Designing an antibody against a DUF2849 domain-containing protein

A histidine, the only one in the target sequence, sat beside an arginine in a loop leading into an alanine-rich helix. That loop, the helix and a nearby turn formed the site addressed by an antibody Fv on a DUF2849 domain-containing protein from Alphaproteobacteria. All structures and binding outcomes here came from a model, and none was measured.

Target sequence: MVVKVLTANRLIDGQAVWLGADGSWQETINGALVARHAEAVSALEDAGKVAAKANLVVDVNLIDVEERDEGLYPIRLRERIRLSGPTIITLGQSFLKQAS

Starting antibody: VH: QVQLQQSDAELVKPGASVKISCKASGYTFTGYLMHWVKQKPEQGLEWIGYIFPLYGITKYNEKFKGKATLTADKSSSTAYMQLNSLTSEDSAVYFCKMTNPEYWGQGTTLTVSS VL: DIVMTQSQKFMSTSLGNRVSVTCKASQNVEIYVAWFQQKPGQSPKTLIYSADYRQSGVPDRFTGSGSGTDFTLTINNVQSEDLAEYFCQQGGNLPITFGGGTKLEIK

This is the structural model for those sequences.
């Protein structure tokens, strides 16, 4: 099933993060709050606006993910690369995963 | 397991106010919308509004603006609906309901009688 | 407001039969229709969401279909416990609105 989650980059360090149900921004996608309904998607959009105004995160995006046995799997390749983090070493590994 | 436990039935006089509660358990209360629905025999179901507890964001059916006020207490995982200036038209069963996933409270019967 | 119309208020069937409950939206609501069952004296129970996704714990004999304005709840192999009222609901546009209900009787 394809569902939506809210992602961003943490302002202080650029870390890719995903919004959890408790309002925390998590460093892994598997704890992300999943929206399966139109109104739940609208609630994630509202949460994104609040977080952007608070200057805690940047590049807030609503993304499509697939629920799989191993966890949440982003549909777009760019978002799969972001699962590996923003470090120089991590960025290089992400490019390799993208090529494979 | 998700549970939505609503407060007991109310018998009140016209002109009064009432506050109905919906205590949630079995999930992270703050992340999911809590809806309120009115059901009258013969007139069906009406959506009152919802609250997003994480930020206190509310949306109302225009028909219920000024009649209903939705609030939530994050520390007790409880949503509330206050109904003001009660008339006999407010007599109904009121449900809280979450979506994503889908669960309904047991309902609270409100009777407004002189 | 989007009007959700369930044209049949009552339906009667026999055990094991297939029945279809229909719901028509006055405007396009895409796939954002839910179906729920309500038995006398009980709170509603959601069967289907997003037109065709079955809620966890709901038997496979309940299926949903449709998009846009025309939606159907199909109950295959009707069982005695399916005696209830069935409502559609749209959530594509606020305010959320409900169909008038269809009461299913089992002979």
């Amino acid at each position: 099933m394809v569902v939506k989650v809210l992602t961003a980059n943490r302002l202080i360090d650029g870390q890719a993060v995903w919004l959890g149900a408790d309002g925390s921004w998590q460093e892994t996608i598997n704890g992300a709050l999943v929206a399966r309904h139109a109104e739940a998607v609208s609630a994630l959009e509202d949460a994104g606006k609040v977080a952007a105004k608070a200057n805690l995160v940047v590049d807030v995006n609503l993304i499509d993910v697939e629920e799989r046995d191993e966890g949440l799997y982003p549909i777009r390749l760019r978002e799969r690369i972001r699962l590996s983090g923003p470090t120089i070493i991590t960025l290089g590994q992400s490019f390799l995963k993208q090529a494979s | 397991q998700v549970q939505l436990q609503q407060s007991d039935a109310e018998l009140v006089k016209p002109g009064a106010s009432v506050k109905i509660s919906c205590k949630a358990s079995g999930y992270t209360f703050t992340g999911y919308l809590m809806h309120w629905v009115k059901q009258k025999p013969e007139q069906g179901l009406e959506w009152i509004g919802y609250i997003f507890p994480l930020y206190g964001i509310t949306k109302y059916n225009e028909k219920f603006k000024g009649k209903a006020t939705l609030t939530a207490d994050k520390s007790s995982s409880t949503a509330y609906m206050q109904l003001n200036s009660l008339t006999s038209e407010d007599s109904a069963v009121y449900f809280c309901k979450m979506t994503n996933p889908e669960y309904w409270g047991q309902g609270t019967t409100l009777t407004v009688s002189s | 407001d989007i009007v959700m119309t369930q044209s049949q208020k009552f339906m009667s069937t026999s055990l094991g039969n297939r029945v279809s409950v229909t719901c028509k939206a006055s405007q396009n609501v895409e796939i954002y229709v839910a179906w729920f069952q309500q038995k006398p004296g009980q709170s509603p129970k959601t069967l289907i969401y997003s037109a065709d996704y079955r809620q966890s714990g709901v038997p496979d004999r309940f299926t949903g279909s449709g998009s846009g304005t025309d939606f159907t709840l199909t109950i295959n192999n009707v069982q005695s416990e399916d005696l209830a009222e069935y409502f559609c609901q749209q959530g594509g546009n606020l305010p959320i609105t409900f169909g008038g209900g269809t009461k299913l009787e089992i002979k």

Residues are numbered sequentially along each chain, not by an antibody convention. At the start, heavy-chain CDR-H1 lay against the target's turn at A21 and D22, CDR-H2 ran along the helix, and CDR-H3 met the loop around H37. The light chain touched target M1, H37 and A38. Each trial altered the current lead, the best design up to then, and was compared with it.

Trial 1 made heavy-chain Y55N, replacing a CDR-H2 tyrosine that packed on target A47 and V50. Predicted affinity declined from the current lead. The asparagine only grazed those residues, and heavy-chain I57 lost its contact with target D46. A new backbone hydrogen bond from heavy-chain N100 to target H37 apparently did not make up for the thinner cover on the helix.

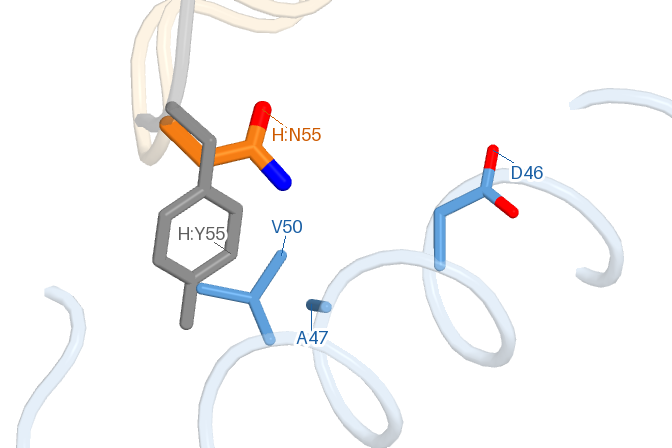
Heavy-chain Y55N near target D46, A47 and V50, with the old side chain gray, the new one orange and target residues blue. These views use one predicted model apiece and draw its polar contacts as dashes; the description keeps to bonds found in a majority of the models.

Trial 2 combined heavy-chain N100E with light-chain Y32N. N100, in CDR-H3, hydrogen-bonded to the backbone of target V34 and R36 and packed on A35, R36, H37 and A40, while the tyrosine rested on A38. Upon these mutations, the complex was predicted to form more readily, and both were carried forward. E100 bonded to the backbone of R36 and H37 and packed along A35 to H37, and light-chain N32 scarcely reached A38. A carboxylate is a good acceptor for backbone NH groups, which may explain the gain, though neither mutation was tested alone.

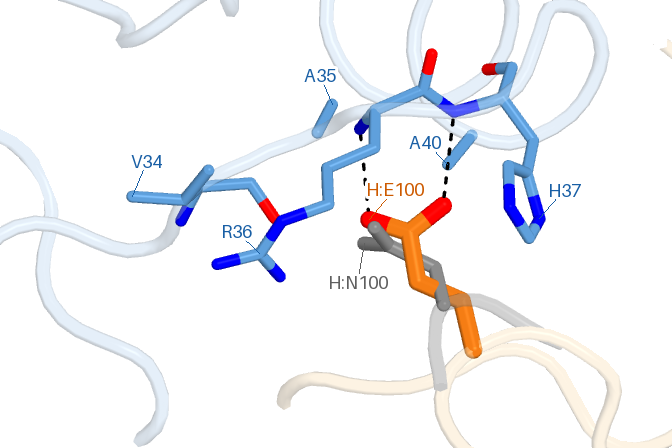
Heavy-chain N100E beside target V34 to H37 and A40.

Trial 3 paired heavy-chain Y32N and Y50H. Y32 packed on target L33, and Y50 brushed E39 and A43. Modelled binding deteriorated sharply. N32 made no lasting contact, H50 only skimmed E39, and heavy-chain T99 lost its hydrogen bond to E39. Taking an aromatic ring off the target's leucine was a plausible cause, even though heavy-chain F52 now reached it.

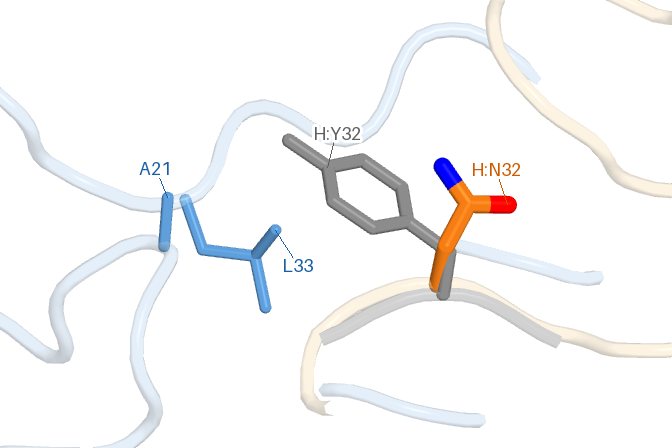
Heavy-chain Y32N near target A21 and L33.

Trial 4 made heavy-chain Y32F, at the ring lying on target L33, and light-chain N32S, at a residue grazing A38. The predicted interface was worse than that of the current lead. F32 still packed on L33, but S32 had no stable contact, and light-chain Y53 left target M1. Either the missing tyrosine hydroxyl or the looser light-chain edge could have been responsible.

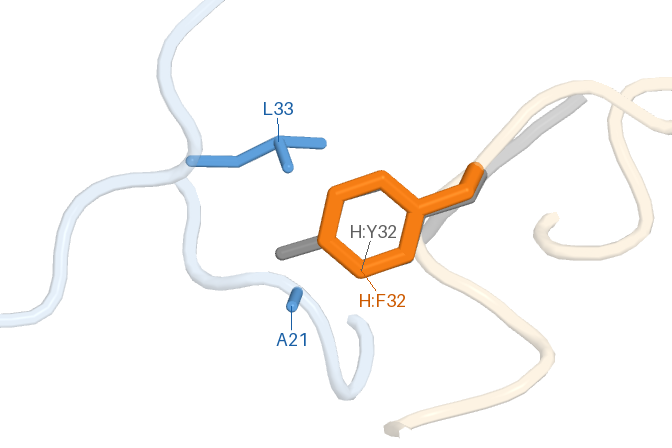
Heavy-chain Y32F near target A21 and L33.

Trial 5 introduced heavy-chain L54M and P101L with light-chain Y53I. L54 packed on target L19 and G23, P101 had no regular partner, and Y53 lay on M1. The mutations yielded a binder predicted to be about equivalent to the current lead, and were not kept. M54 and I53 made the same contacts as their predecessors, and L101 stayed off the target. These patches seemed to accept more than one hydrophobic shape.

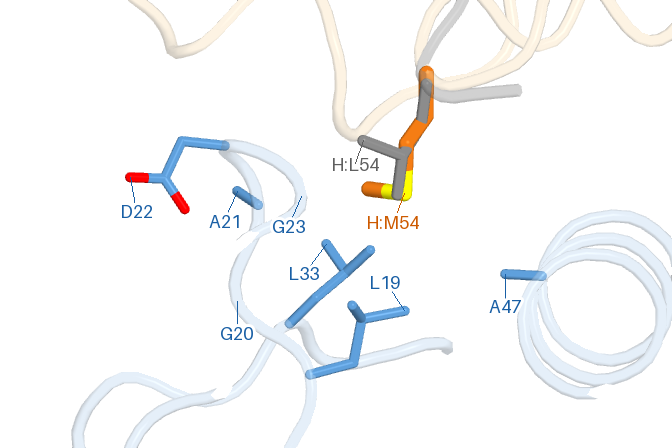
Heavy-chain L54M among target L19 to G23, L33 and A47.

Trial 6 made heavy-chain L33F, I57Y and T99Y. The leucine packed on target E39 and A43, the isoleucine on D46, and the threonine hydrogen-bonded to E39 and, through a backbone contact, to H37. Predicted affinity fell far below the current lead. The model could not place the antibody reliably, so no new contacts could be read. Three added rings may have been too bulky against the helix.

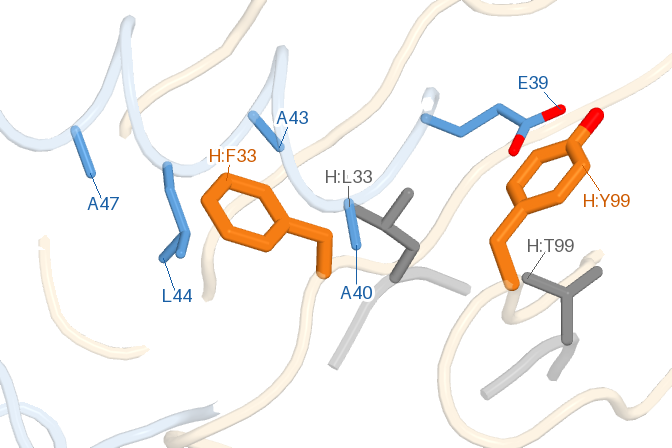
Heavy-chain L33F and T99Y near target E39, A40, A43, L44 and A47.

Trial 7 combined heavy-chain G31L and F52G with light-chain S50D. G31 shared a main-chain hydrogen bond with target A21, F52 packed on A43, and S50 hydrogen-bonded to H37. The complex was predicted to form much less readily, and its arrangement was uncertain. Bulk at the turn, a missing ring on the helix or a new charge by the histidine could each have contributed.

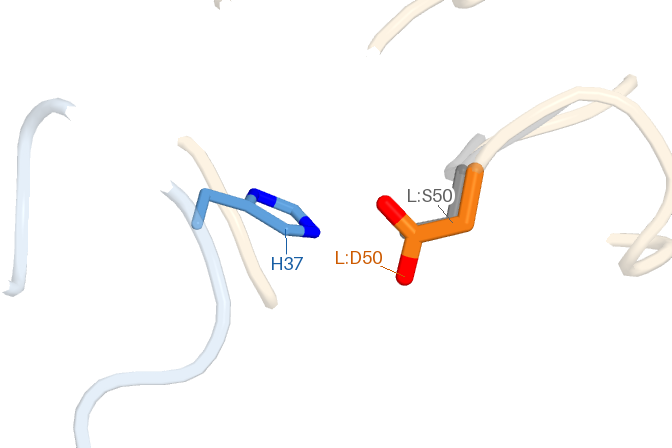
Light-chain S50D beside target H37, with the variant overlaid on the earlier design's pose.

Trial 8 made heavy-chain Y50N and L54M with light-chain L94P. Y50 lightly touched target E39 and A43, L54 packed on L19 and G23, and L94 had no persistent contact. Predicted binding improved, and all three entered the current lead. The new residues themselves added no contacts, but heavy-chain K59 now hydrogen-bonded to target S42 and light-chain I96 packed on E39. The bond from heavy-chain T99 to E39 and the packing of light-chain Y53 on M1 were lost. A smaller residue at position 50 may have let its neighbors settle against the helix.

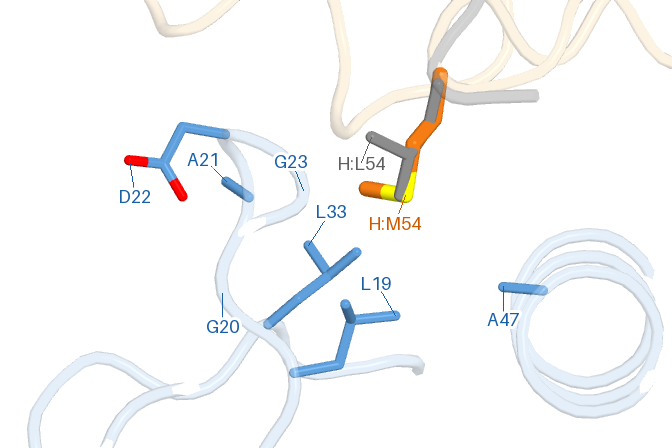
Heavy-chain L54M among target L19 to G23, L33 and A47.

Trial 9 paired heavy-chain G31S, at the glycine bonded to target A21, with light-chain S50R, at a serine now just brushing H37. The modelled interface was far worse than that of the current lead. S31 bonded to the A21 backbone, and R50 reached M1 and the R36 backbone. However, heavy-chain T28 came off target A21 and D22, and heavy-chain T30 lost its bond to A21. Even a small side chain may have displaced CDR-H1, although the arginine could share the blame.

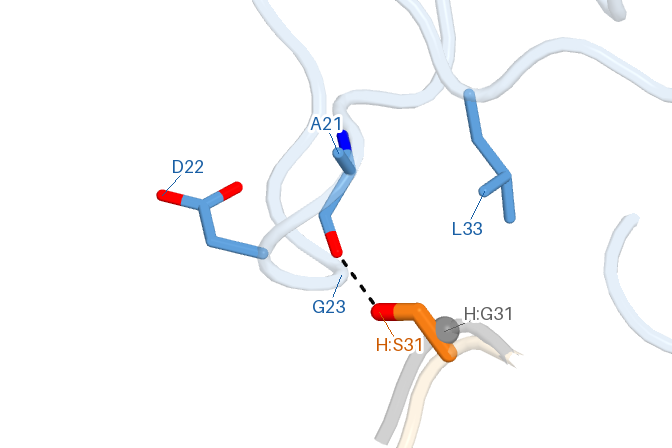
Heavy-chain G31S near target A21, D22, G23 and L33.

Trial 10 made heavy-chain G31I alone, again at the main-chain link to target A21. It yielded a much looser predicted binder. The isoleucine packed on A21, D22 and L33, but the main-chain bond disappeared. Heavy-chain T28 and T30 also lost A21, and heavy-chain M54 lost target L19. Glycine probably allowed a close backbone approach that extra packing could not replace, consistent with the leucine and serine variants.

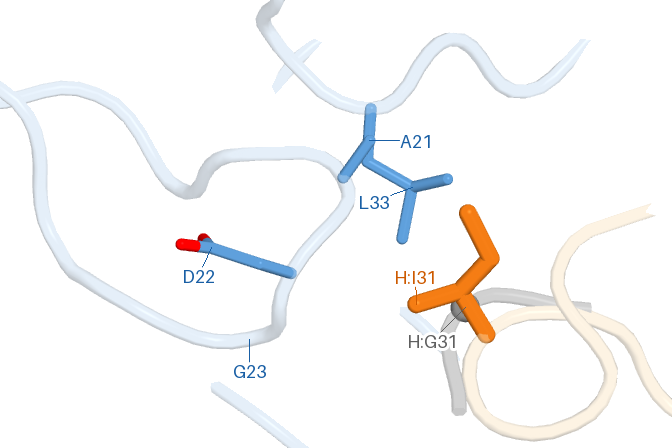
Heavy-chain G31I near target A21, D22, G23 and L33.

Trial 11 combined heavy-chain P101L with light-chain N32Y and I96F. Only I96 had a steady contact, on target E39. Predicted affinity dropped steeply. Y32 regained A38, F96 packed on E39, L101 remained clear of the target, and heavy-chain E100 gained a salt bridge with R36. The contacts did not explain the decline.

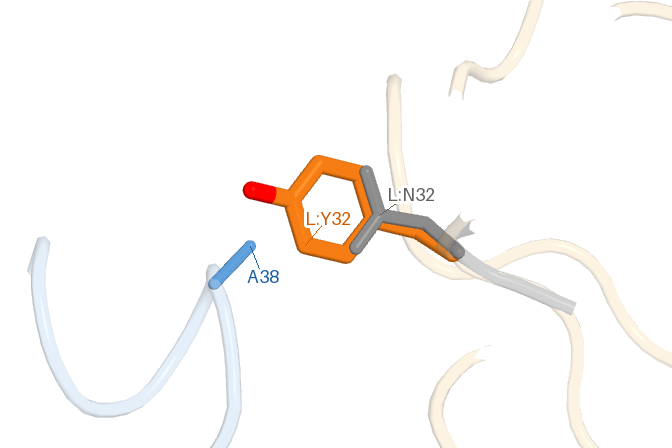
Light-chain N32Y beside target A38.

Trial 12 made heavy-chain T30P, Y55F and T99N. T30 bonded to the backbone of target A21, Y55 packed on A47 and V50, and T99 grazed H37. The complex was predicted to form about as readily as before, so the current lead stayed. P30 lost the hydrogen bond, F55 kept the packing, and heavy-chain N99 and H35 both bonded to target E39 as light-chain I96 left it. Gains and losses may have cancelled.

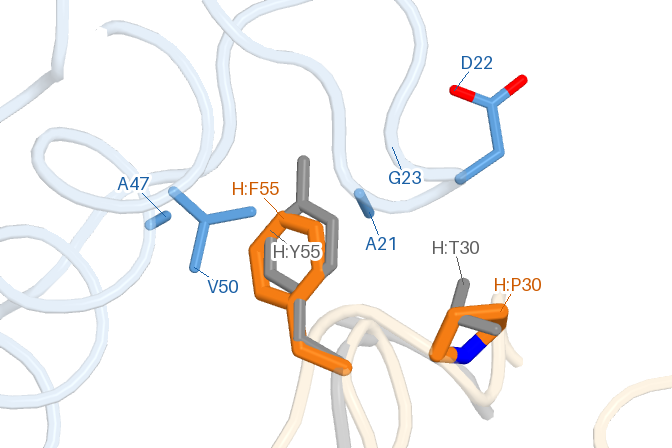
Heavy-chain Y55F and T30P near target A21 to G23, A47 and V50.

Trial 13 made heavy-chain E100D, shortening the residue that packed on target A35 to H37 and bonded to the R36 and H37 backbone. Predicted binding held roughly steady, and glutamate was retained. D100 kept both bonds and traded A35 for A40. The carboxylate seemed to matter more than the length of its stem.

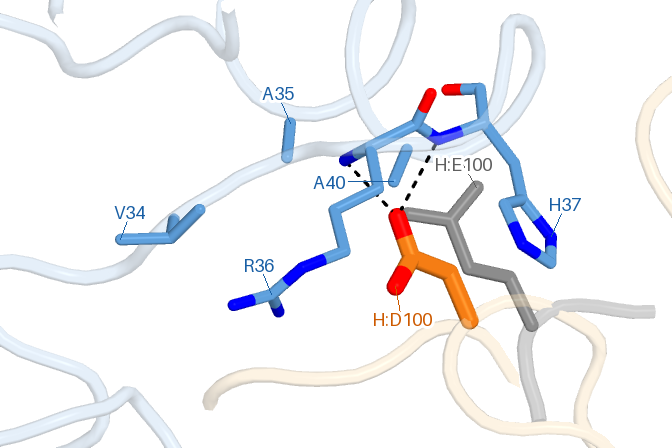
Heavy-chain E100D beside target V34 to H37 and A40.

Trial 14 made heavy-chain N50Y and M54L with light-chain P94T. N50 skimmed target E39, M54 packed on L19 and G23, and P94 had no stable partner. The computed interface was worse than that of the current lead. L54 matched the methionine's contacts, T94 added none, and Y50 brushed E39, S42 and A43. Heavy-chain K59 lost a salt bridge with target D46, and light-chain I96 lost E39, suggesting that the ring crowded them away.

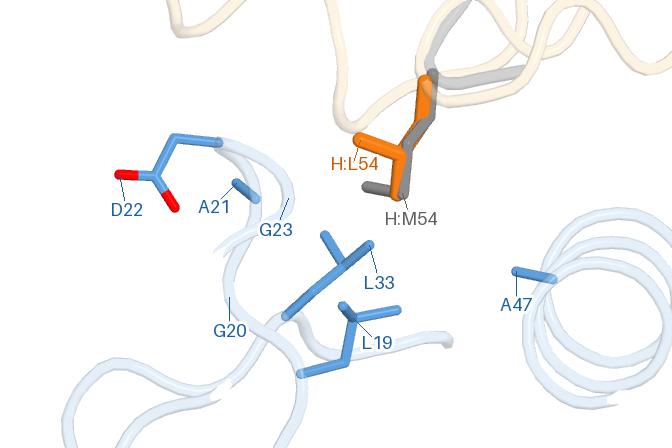
Heavy-chain M54L among target L19 to G23, L33 and A47.

Trial 15 paired heavy-chain N50Y, at the residue skimming target E39, with light-chain Q55D, at one without steady contact. This yielded a looser predicted binder. Y50 grazed E39 and S42, D55 stayed off the target, and light-chain I96 again lost E39. The repeated loss pointed toward the tyrosine, though it was never isolated.

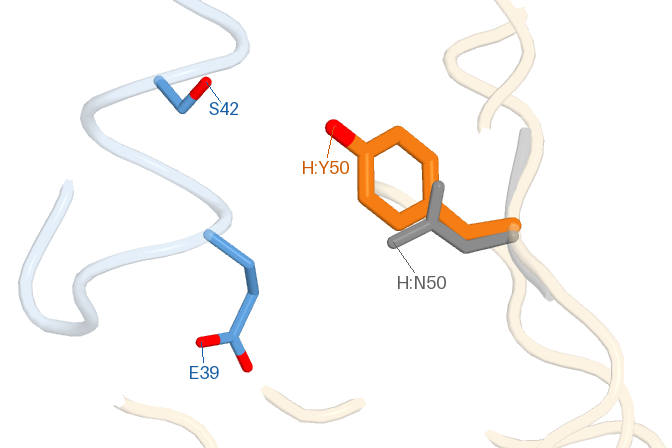
Heavy-chain N50Y near target E39 and S42.

Trial 16 made heavy-chain T28R, T30H and F52Y. T28 packed on target A21 and D22, T30 bonded to the A21 backbone, and F52 lay on A43. Predicted affinity declined greatly. R28 kept only A21, H30 packed on D22 without the hydrogen bond, and Y52 reached A47 as well as A43. Larger residues may have fitted the turn poorly, or the added hydroxyl may have been unwelcome among alanines.

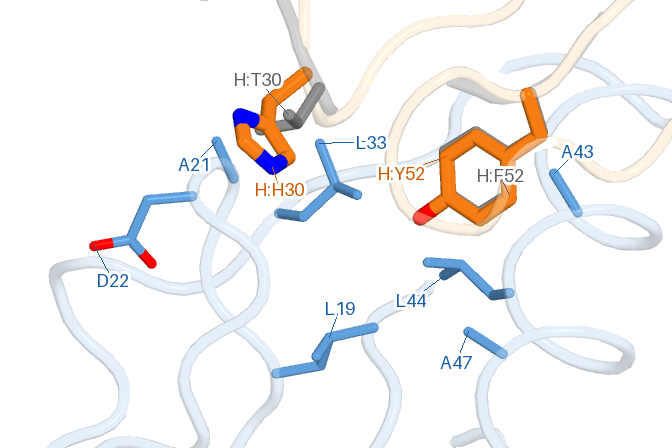
Heavy-chain F52Y and T30H near target L19, A21, D22, L33, A43, L44 and A47.

Trial 17 combined heavy-chain F52Y, K59R and E100S. F52 packed on target A43, K59 bonded to S42 and formed a salt bridge with D46, and E100 held the loop at A35 to H37. The complex was predicted to form far less readily, and no dependable pose emerged. Losing the carboxylate was a plausible cause, but F52Y had now featured in two large declines.

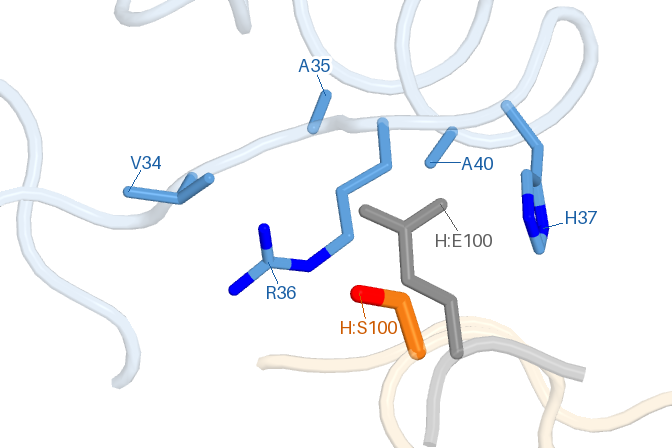
Heavy-chain E100S beside target V34 to H37 and A40, with the variant overlaid on the earlier design's pose.

Trial 18 made heavy-chain Y55N, where the tyrosine still packed on target A47 and V50. Predicted binding improved over the current lead, and the mutation was kept. N55 only brushed D46, A47 and V50, so its contacts did not account for the gain. Unlike in trial 1, heavy-chain I57 stayed on target D46, which heavy-chain K59 now also held. The ring may have become dispensable once the helix was secured nearby, and the opposite outcomes showed how much a mutation can depend on its background.

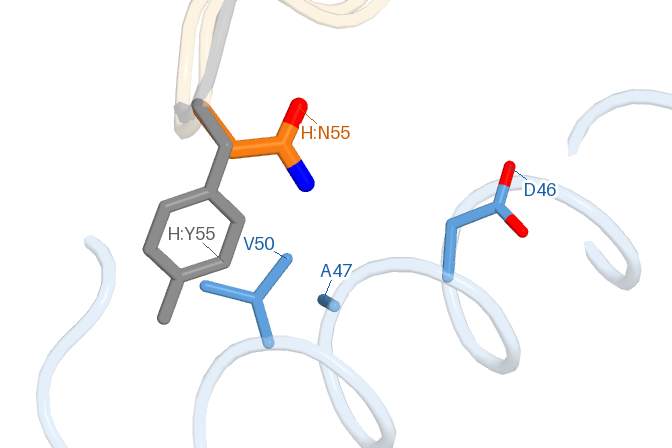
Heavy-chain Y55N near target D46, A47 and V50.

The design from trial 18 was the best overall, with a confidently modelled interface and predicted binding far better than the start. It carried heavy-chain Y50N, L54M, Y55N and N100E, and light-chain Y32N and L94P.

Final antibody: VH: QVQLQQSDAELVKPGASVKISCKASGYTFTGYLMHWVKQKPEQGLEWIGNIFPMNGITKYNEKFKGKATLTADKSSSTAYMQLNSLTSEDSAVYFCKMTEPEYWGQGTTLTVSS VL: DIVMTQSQKFMSTSLGNRVSVTCKASQNVEINVAWFQQKPGQSPKTLIYSADYRQSGVPDRFTGSGSGTDFTLTINNVQSEDLAEYFCQQGGNPPITFGGGTKLEIK

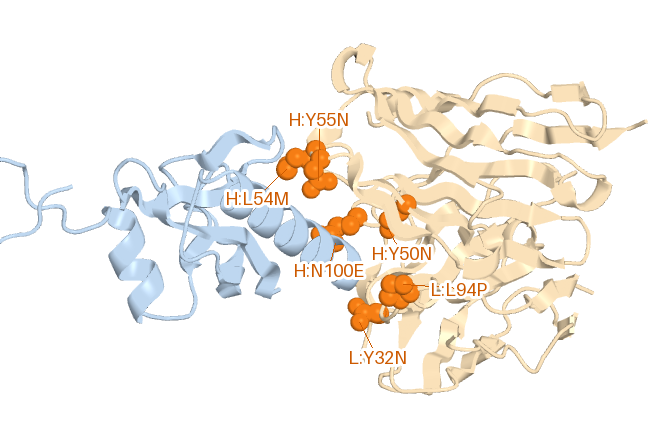
The whole final complex, with the target pale blue, the antibody pale orange and side chains that differ from the start as orange spheres.

The predictions favored a binder that held three parts of this target. At the A21 turn, they favored heavy-chain G31 for a close backbone approach, with compact neighbors and heavy-chain Y32 on target L33. At the R36 and H37 loop, they favored glutamate or aspartate at heavy-chain 100, with a small serine at light-chain 50. Along the helix, they favored heavy-chain L33 and F52 over target A43, heavy-chain I57 on D46, and heavy-chain K59 reaching S42 and D46. Asparagine suited heavy-chain 50, and suited 55 only in the later background. Leucine or methionine at heavy-chain 54 covered target L19 and G23.

The clearest thing to avoid was a bulky side chain at heavy-chain 31. Added rings near target E39, tyrosine at heavy-chain 52 and loss of the acid at heavy-chain 100 also accompanied weaker predicted binding, though only in combination with other mutations.